The target was an SCP2 domain-containing protein from Actinomycetota, possibly represented by just one of its domains.

Target sequence: MEVFVSGDVGVKEYFEDFVPRLFQEQAAKSPASGMEGTVFTAEFDIADGTEQIYGITVKDGKELDVQEGPLDNPLVKIKLPEDVWRKAVTGKMGGAVDMFTDTGQMANRQRFEALKSTQGTMNLVLSLSDGFVANIKIIMNGAETPSVTFRATVEDWAKIATGELAGTAAFMSGKLKMDGDMSFAMALGNLMS

Starting minibinder sequence: MSEEKKEIEKEVRKFFEKIIEELKPNPSKKERKELFNRFMHKLQETEALQKLRKSNLSDKEKWNEFKRLGKKVKEEVKKEQQ

Structure prediction before any mutation:
Amino acid sequence: MEVFVSGDVGVKEYFEDFVPRLFQEQAAKSPASGMEGTVFTAEFDIADGTEQIYGITVKDGKELDVQEGPLDNPLVKIKLPEDVWRKAVTGKMGGAVDMFTDTGQMANRQRFEALKSTQGTMNLVLSLSDGFVANIKIIMNGAETPSVTFRATVEDWAKIATGELAGTAAFMSGKLKMDGDMSFAMALGNLMS
Amino acid sequence: MSEEKKEIEKEVRKFFEKIIEELKPNPSKKERKELFNRFMHKLQETEALQKLRKSNLSDKEKWNEFKRLGKKVKEEVKKEQQ
Repeated sequence: MEVFVSGDVGVKEYFEDFVPRLFQEQAAKSPASGMEGTVFTAEFDIADGTEQIYGITVKDGKELDVQEGPLDNPLVKIKLPEDVWRKAVTGKMGGAVDMFTDTGQMANRQRFEALKSTQGTMNLVLSLSDGFVANIKIIMNGAETPSVTFRATVEDWAKIATGELAGTAAFMSGKLKMDGDMSFAMALGNLMS
Repeated sequence: MSEEKKEIEKEVRKFFEKIIEELKPNPSKKERKELFNRFMHKLQETEALQKLRKSNLSDKEKWNEFKRLGKKVKEEVKKEQQ
């Protein structure tokens, strides 16, 4: 099953219909193991003005629930404008946003435990080749501070997120720029690896 | 991430830890964060780093030059503390 949708799929249809189907198909191919007793929660806030809010809960890495509206104290809250969201889900950002669309990444016990102990906000400012700039805010465990902003092209960020390009090498070459709490940036490197 | 990339990241962290200890021996957790942030912000503002980033040097050569630049920035930060 393709992980991207066509440009005419709405936010509600994506979260209520597509995400459960994608989760079920990916779980059938790669059943989760080692996730017993875990509860992963993510809230997606799309558009900063009139917000379309969806909550996703995954129990034991195997049972998905999608609800319209906010979650109580989600592990992660992801805020992005609707046009950024649409580019992400239609494949216009390549692998740069796989952490949000690849449900197999949710079935990683070590990452789950690291996320539970991470408090702060990461801002992503990703440049596309056509001049569009995607702003994505990721709030971990409800904490606005510490915070850091990462700036990169979509292509370079994809390489950093997959481990093809080490974050330190990206920083030294200028492919990754950081502003804010640099100690937090280092902690996030461990979480995303 | 490959074992080689993990070893490089460990070496980078050790380098930064050494820089901070040289700025203040036995720093508190809070002091360590403040010094690291000050060092990194000053480093990012240098023209030398921008020139290094645009160079055609190999990754190994860039790492060696980065270490030299880092030591120079450390001395500048140390002078500002006086």

All structures and effects on binding described here were computed rather than measured, and may be mistaken.

The first variant combined three substitutions in the binder's second helix: tryptophan in place of Asn37, isoleucine in place of Met40 and asparagine in place of His41. Asn37 and His41 had hydrogen-bonded to the target backbone at Met182 and Gly180, respectively, while Met40 had rested against target Phe171 and Met182. The variant was predicted to bind far more weakly than the starting design, which remained the incumbent. No reliable bound arrangement emerged. Disturbing two hydrogen bonds and a hydrophobic contact together may have been responsible, but no single substitution could be blamed.

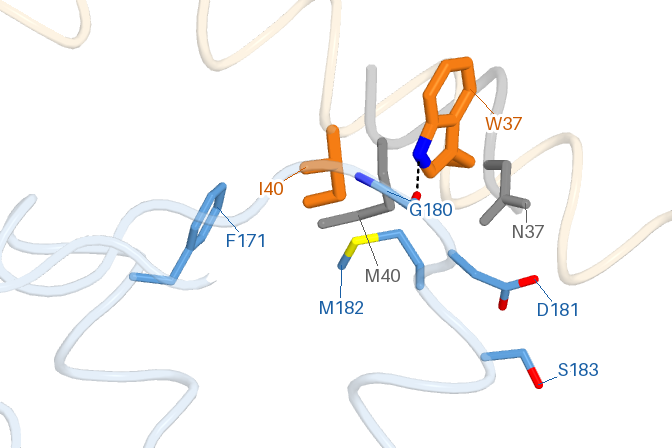
Tryptophan in place of Asn37 and isoleucine in place of Met40 near target Phe171, Gly180 and Met182, with old side chains gray, new ones orange and target residues blue. Dashes in these pictures mark polar contacts in a single prediction; the discussion ignores those that don't recur across predictions.

Leucine in place of Phe66 changed a residue in the binder's fourth helix that had lain against target Phe171 and Met172. The modelled interaction got weaker, and phenylalanine was retained. The variant could not be placed on the target with confidence. Leucine is also hydrophobic, so the size or flat face of the aromatic ring probably mattered.

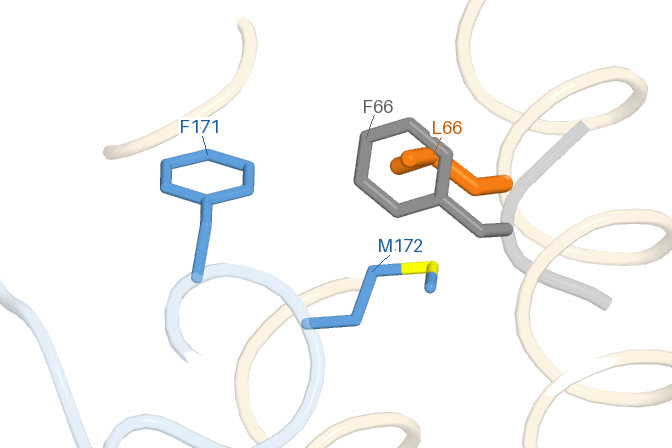
Leucine in place of Phe66, beside target Phe171 and Met172.

The next variant carried only tryptophan in place of Met40, the binder residue touching target Phe171 and Met182. This was predicted to be severely damaging and was dropped. The binder's position was left uncertain, but a large, rigid indole plausibly did not fit the space occupied by flexible methionine.

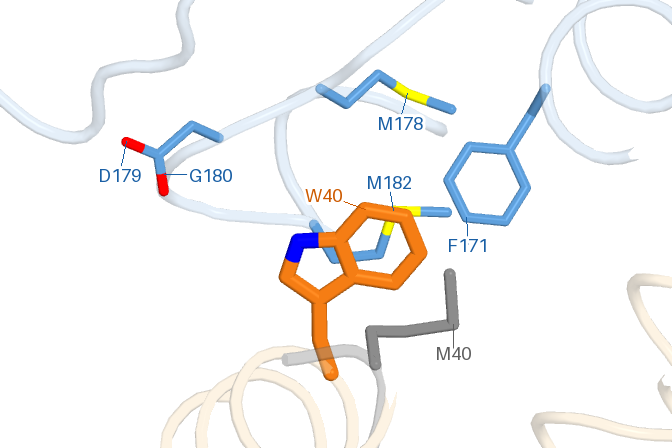
Tryptophan in place of Met40, with target Phe171, Met178 and Met182.

In the binder's first helix, glutamine in place of Lys5 changed a residue that had hydrogen-bonded to the backbone of target Glu164. The variant was predicted to bind more tightly and became the incumbent. Gln5 only grazed target Glu164 and Leu165, but binder Met1 now met target Ala166, and binder Leu49 met target Phe171. The local contacts did not explain the gain, which may have come from a small shift in how the binder sat.

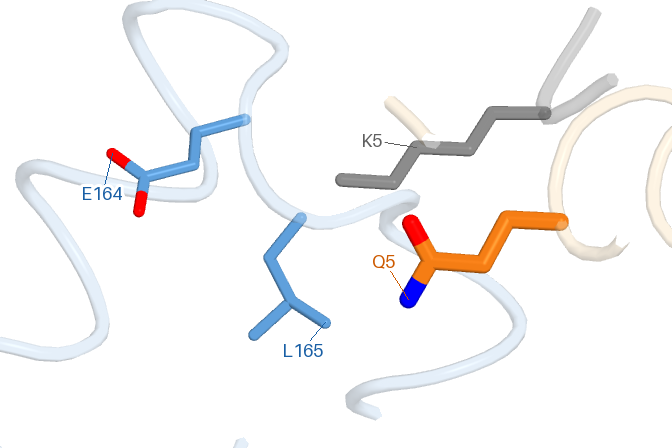
Glutamine in place of Lys5 near target Glu164 and Leu165, with the old binder superimposed on the new pose.

Phenylalanine in place of Met40 returned to the second-helix contact with target Phe171 and Met182. Predicted binding was weaker than the incumbent's, so methionine stayed. The ring touched the same two residues, while target Asp181 gained a salt bridge with binder Lys33 and a contact with binder Asn37. These additions evidently did not compensate. Together with the tryptophan result, this suggested that the site suited a slender, adaptable side chain better than an aromatic one.

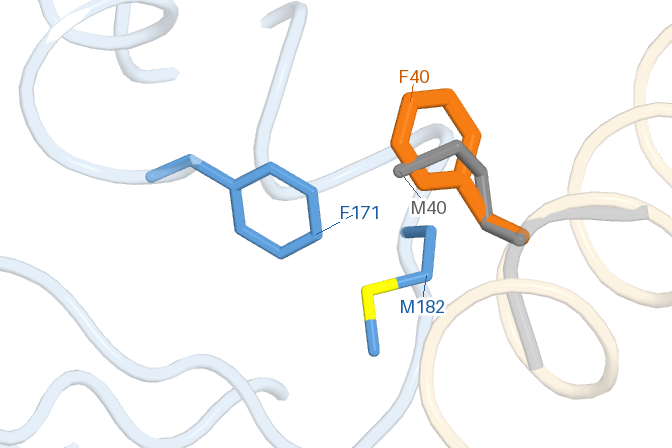
Phenylalanine in place of Met40, beside target Phe171 and Met182.

Another variant combined valine in place of Met1, leucine in place of Val12 and tryptophan in place of Gln44. At the binder's amino terminus, Met1 had touched target Ala166, and in the first helix Val12 had touched target Thr168. Gln44, in the second helix, had leaned on target Phe171 and hydrogen-bonded to the backbone of target Met178. The combination was predicted to be damaging and was not kept. Val1 contacted target Gly163 and Ala166, making a backbone hydrogen bond with the former, and Leu12 scarcely reached Thr168. Trp44 spread across target Phe171, Lys177, Met178 and Met182 without the old hydrogen bond. Among other shifts, binder Met40 and Leu49 both lost contact with Phe171. The indole may have displaced useful packing, although its effect was not isolated.

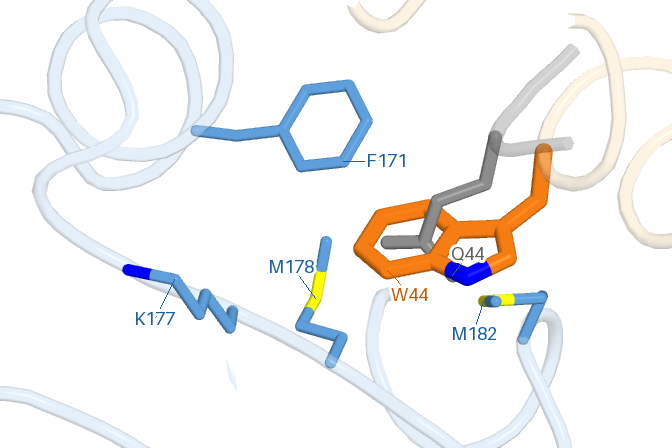
Tryptophan in place of Gln44, with target Phe171, Lys177, Met178 and Met182.

Tyrosine in place of Leu49 altered a contact between the binder's third helix and target Phe171. The modelled interaction got much weaker, leaving the incumbent unchanged. No dependable pose was obtained; a longer, hydroxyl-tipped ring may have crowded the side chains gathered around Phe171.

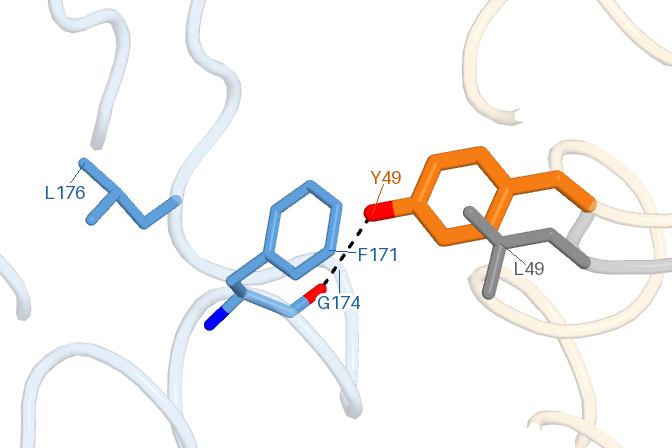
Tyrosine in place of Leu49, near target Phe171, Gly174 and Leu176.

One turn along that helix came glutamine in place of Arg53. The arginine had hydrogen-bonded to the backbone of target Phe171 and lain against target Ser173 and Gly174. The substitution was predicted to be advantageous and joined Gln5 in the incumbent. Gln53 preserved all these interactions and added packing with target Met172, although binder His41 lost a contact with target Met182. The shorter, neutral amide probably fitted this surface more snugly while still supplying a hydrogen-bond donor.

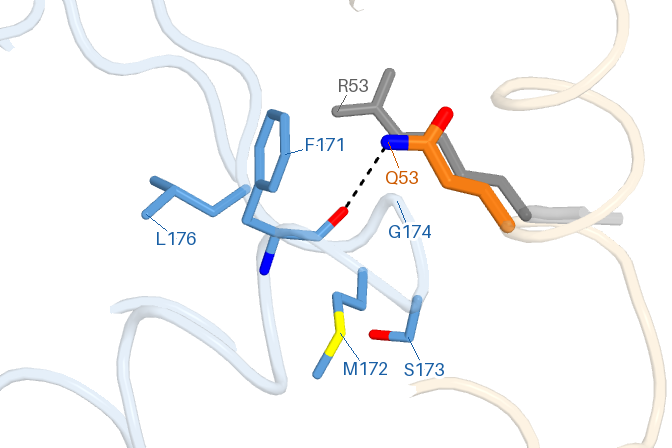
Glutamine in place of Arg53, with target Phe171, Met172, Ser173 and Gly174.

Phenylalanine in place of Gln53 then exchanged that amide, with its backbone bond and its contacts from target Met172 to Gly174, for a ring. This variant was predicted to bind much more weakly and was discarded. Its placement was too uncertain to assign contacts. The side chain cannot donate a conventional hydrogen bond, and its bulk may have added to the cost.

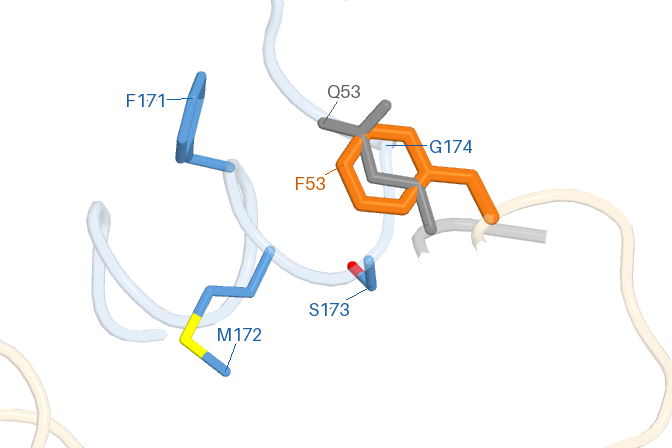
Phenylalanine in place of Gln53, beside target Phe171 through Gly174.

Methionine in place of Gln53 put a flexible, nonpolar chain where the amide had bonded to target Phe171. It too was predicted to be severely damaging, and glutamine stayed. Met53 still touched target Met172 and Ser173 but lost the hydrogen bond and the Gly174 contact, and gains elsewhere did not make up the difference. Since methionine is close to glutamine in size, the backbone bond, which arginine had also made, was the likeliest requirement at this position.

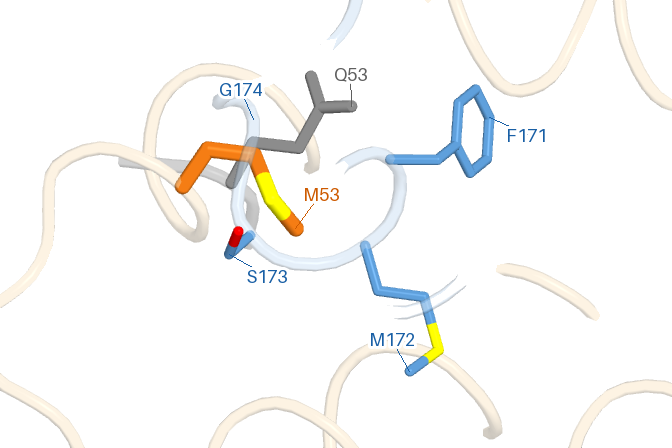
Methionine in place of Gln53, beside target Phe171 through Gly174.

Isoleucine in place of Glu9 changed a first-helix residue that had both packed against and hydrogen-bonded to target Thr168. The modelled interaction weakened, and the substitution was dropped. Ile9 contacted target Ala166 instead. A branched hydrocarbon cannot accept a hydrogen bond, and losing the polar link to Thr168 probably accounted for the decline.

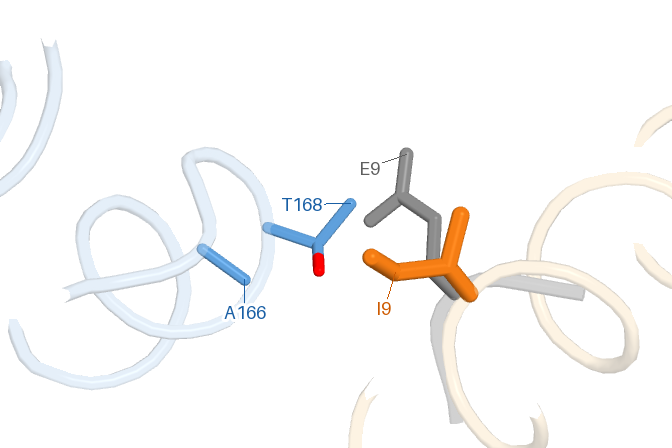
Isoleucine in place of Glu9, with target Ala166 and Thr168.

Tyrosine in place of Phe36 added a hydroxyl to a second-helix ring that had sat against target Met182, Ser183 and Met186. Weaker binding was predicted, so the incumbent stood. Tyr36 kept the same neighbours, but a hydrogen bond between binder Arg13 and target Asn190 disappeared. The hydroxyl may have been poorly accommodated beside two methionines, or may have nudged the binder out of position.

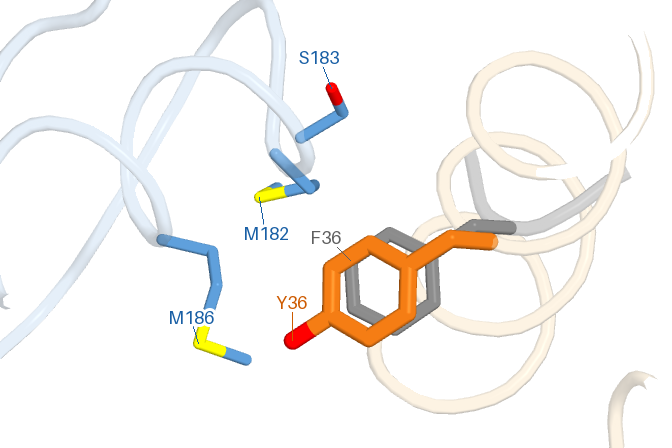
Tyrosine in place of Phe36, with target Met182, Ser183 and Met186.

The following variant carried alanine in place of Val12, glutamine in place of Phe16 and arginine in place of Lys33. In the binder's first helix, Val12 had contacted target Thr168 and Phe16 had brushed target Met186; in the second, Lys33 had rested on target Ser183. The modelled interaction got stronger, and all three substitutions entered the incumbent. Ala12 and Gln16 made only marginal contact. Arg33 stayed against Ser183, added a backbone hydrogen bond to it and formed a salt bridge with target Asp181, while binder Lys62 gained contact with target Met172. The new polar interactions offered a plausible explanation, though the gain could be credited only to the set.

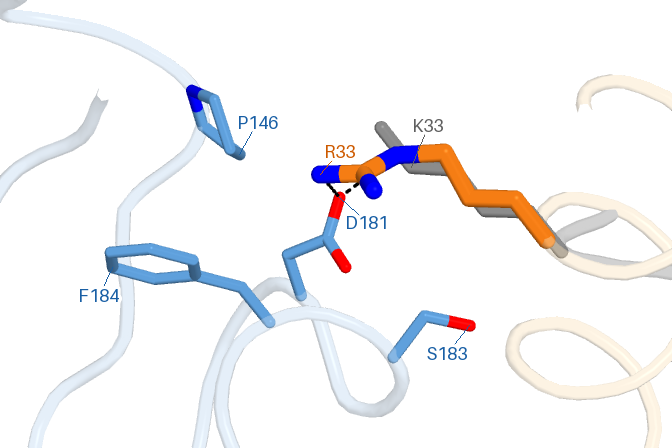
Arginine in place of Lys33, near target Pro146, Asp181, Ser183 and Phe184.

Tyrosine in place of Phe15 affected a first-helix position with no persistent target contact. It was predicted to be tolerated, with no clear benefit, and was not adopted. Tyr15 likewise stayed off the target. The hydrogen bond from binder Arg33 to target Ser183 and the contact between binder Phe66 and target Met172 were lost, suggesting that neither was essential.

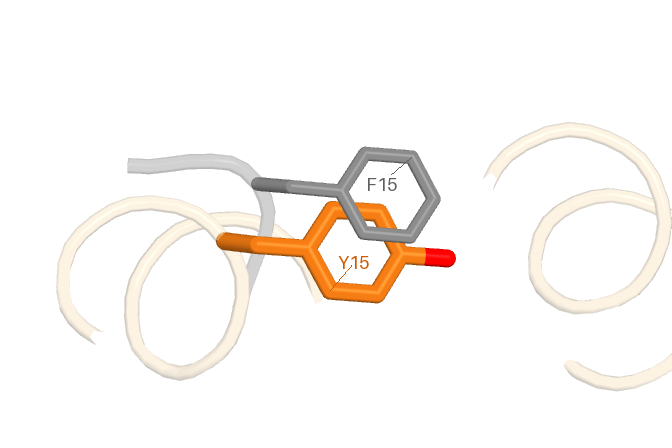
Tyrosine in place of Phe15, with no target residue near enough to show.

Aspartate in place of Glu17, lysine in place of Arg33 and glutamate in place of Asp59 were tried together. Glu17, in the binder's first helix, had made no lasting contact, Arg33 had engaged target Asp181 and Ser183, and Asp59, in the fourth helix, had skimmed target Ala169 and Met172. Predicted binding was essentially unchanged, and the incumbent was retained. Asp17 and Glu59 were as peripheral as their predecessors. Lys33 touched Ser183 without the salt bridge or hydrogen bond, and binder His41 no longer packed against target Gly180. This cast doubt on arginine as the sole source of the earlier gain.

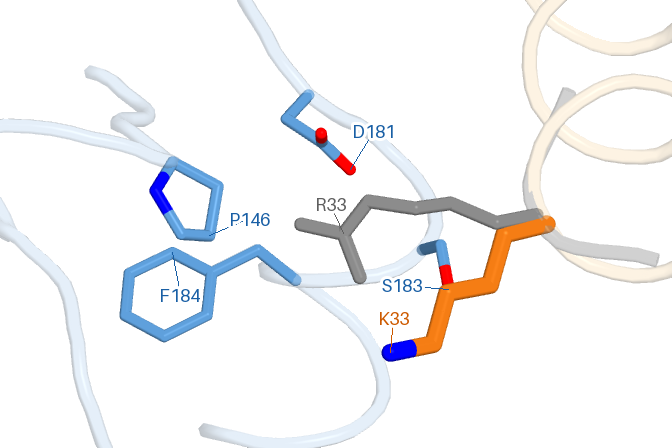
Lysine in place of Arg33, near target Pro146, Asp181, Ser183 and Phe184.

Lysine in place of Arg68 changed a fourth-helix residue that had not consistently reached the target. The modelled interaction stayed about the same, and arginine was kept. Lys68 also lay outside the interface and preserved the charge, which probably explained the lack of effect.

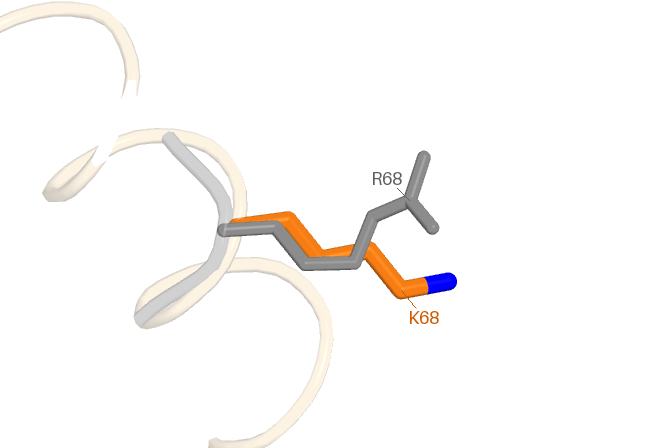
Lysine in place of Arg68, with no target residue close enough to appear.

The best design overall carried Gln5, Ala12, Gln16, Arg33 and Gln53 as its substitutions. It had a confidently modelled interface and was predicted to bind far more tightly than the starting design.

Final sequence: MSEEQKEIEKEARKFQEKIIEELKPNPSKKERRELFNRFMHKLQETEALQKLQKSNLSDKEKWNEFKRLGKKVKEEVKKEQQ

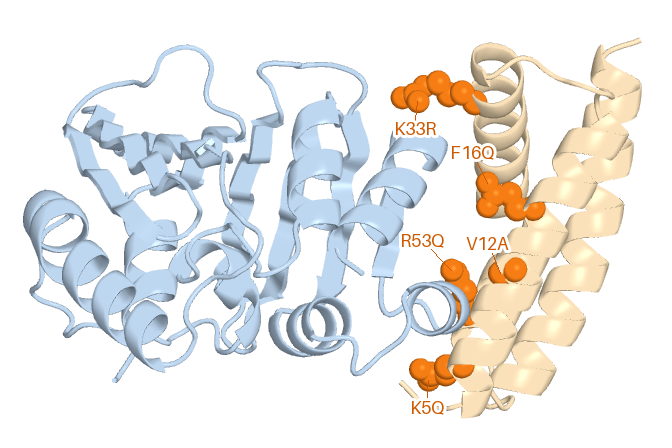
The final complex, with the target pale blue, the binder pale orange and side chains that differ from the start as orange spheres.

Overall, the predictions favored closely fitted hydrophobic side chains over two target patches. Binder Met40, Leu49, Trp63 and Phe66 covered target Phe171 and Met172, while binder Phe36 covered target Met182 and Met186, with Met40 spanning both patches. Flexible methionine was preferred at position 40, leucine at 49 and phenylalanine at 36 and 66.

Around this core they favored polar side chains: a donor at binder position 53 for the backbone of target Phe171, with glutamine the best tried, glutamate at 9 for target Thr168, and glutamine over lysine at 5. Binder Asn37, His41 and Gln44 also bonded to the target backbone, although none was tested alone, and either arginine or lysine appeared acceptable at 33. The predictions disfavored aromatic rings at 40 and 49, a hydroxyl on the ring at 36, a smaller aliphatic residue at 66 and nonpolar replacements at 9 or 53, while conservative substitutions away from the interface offered little.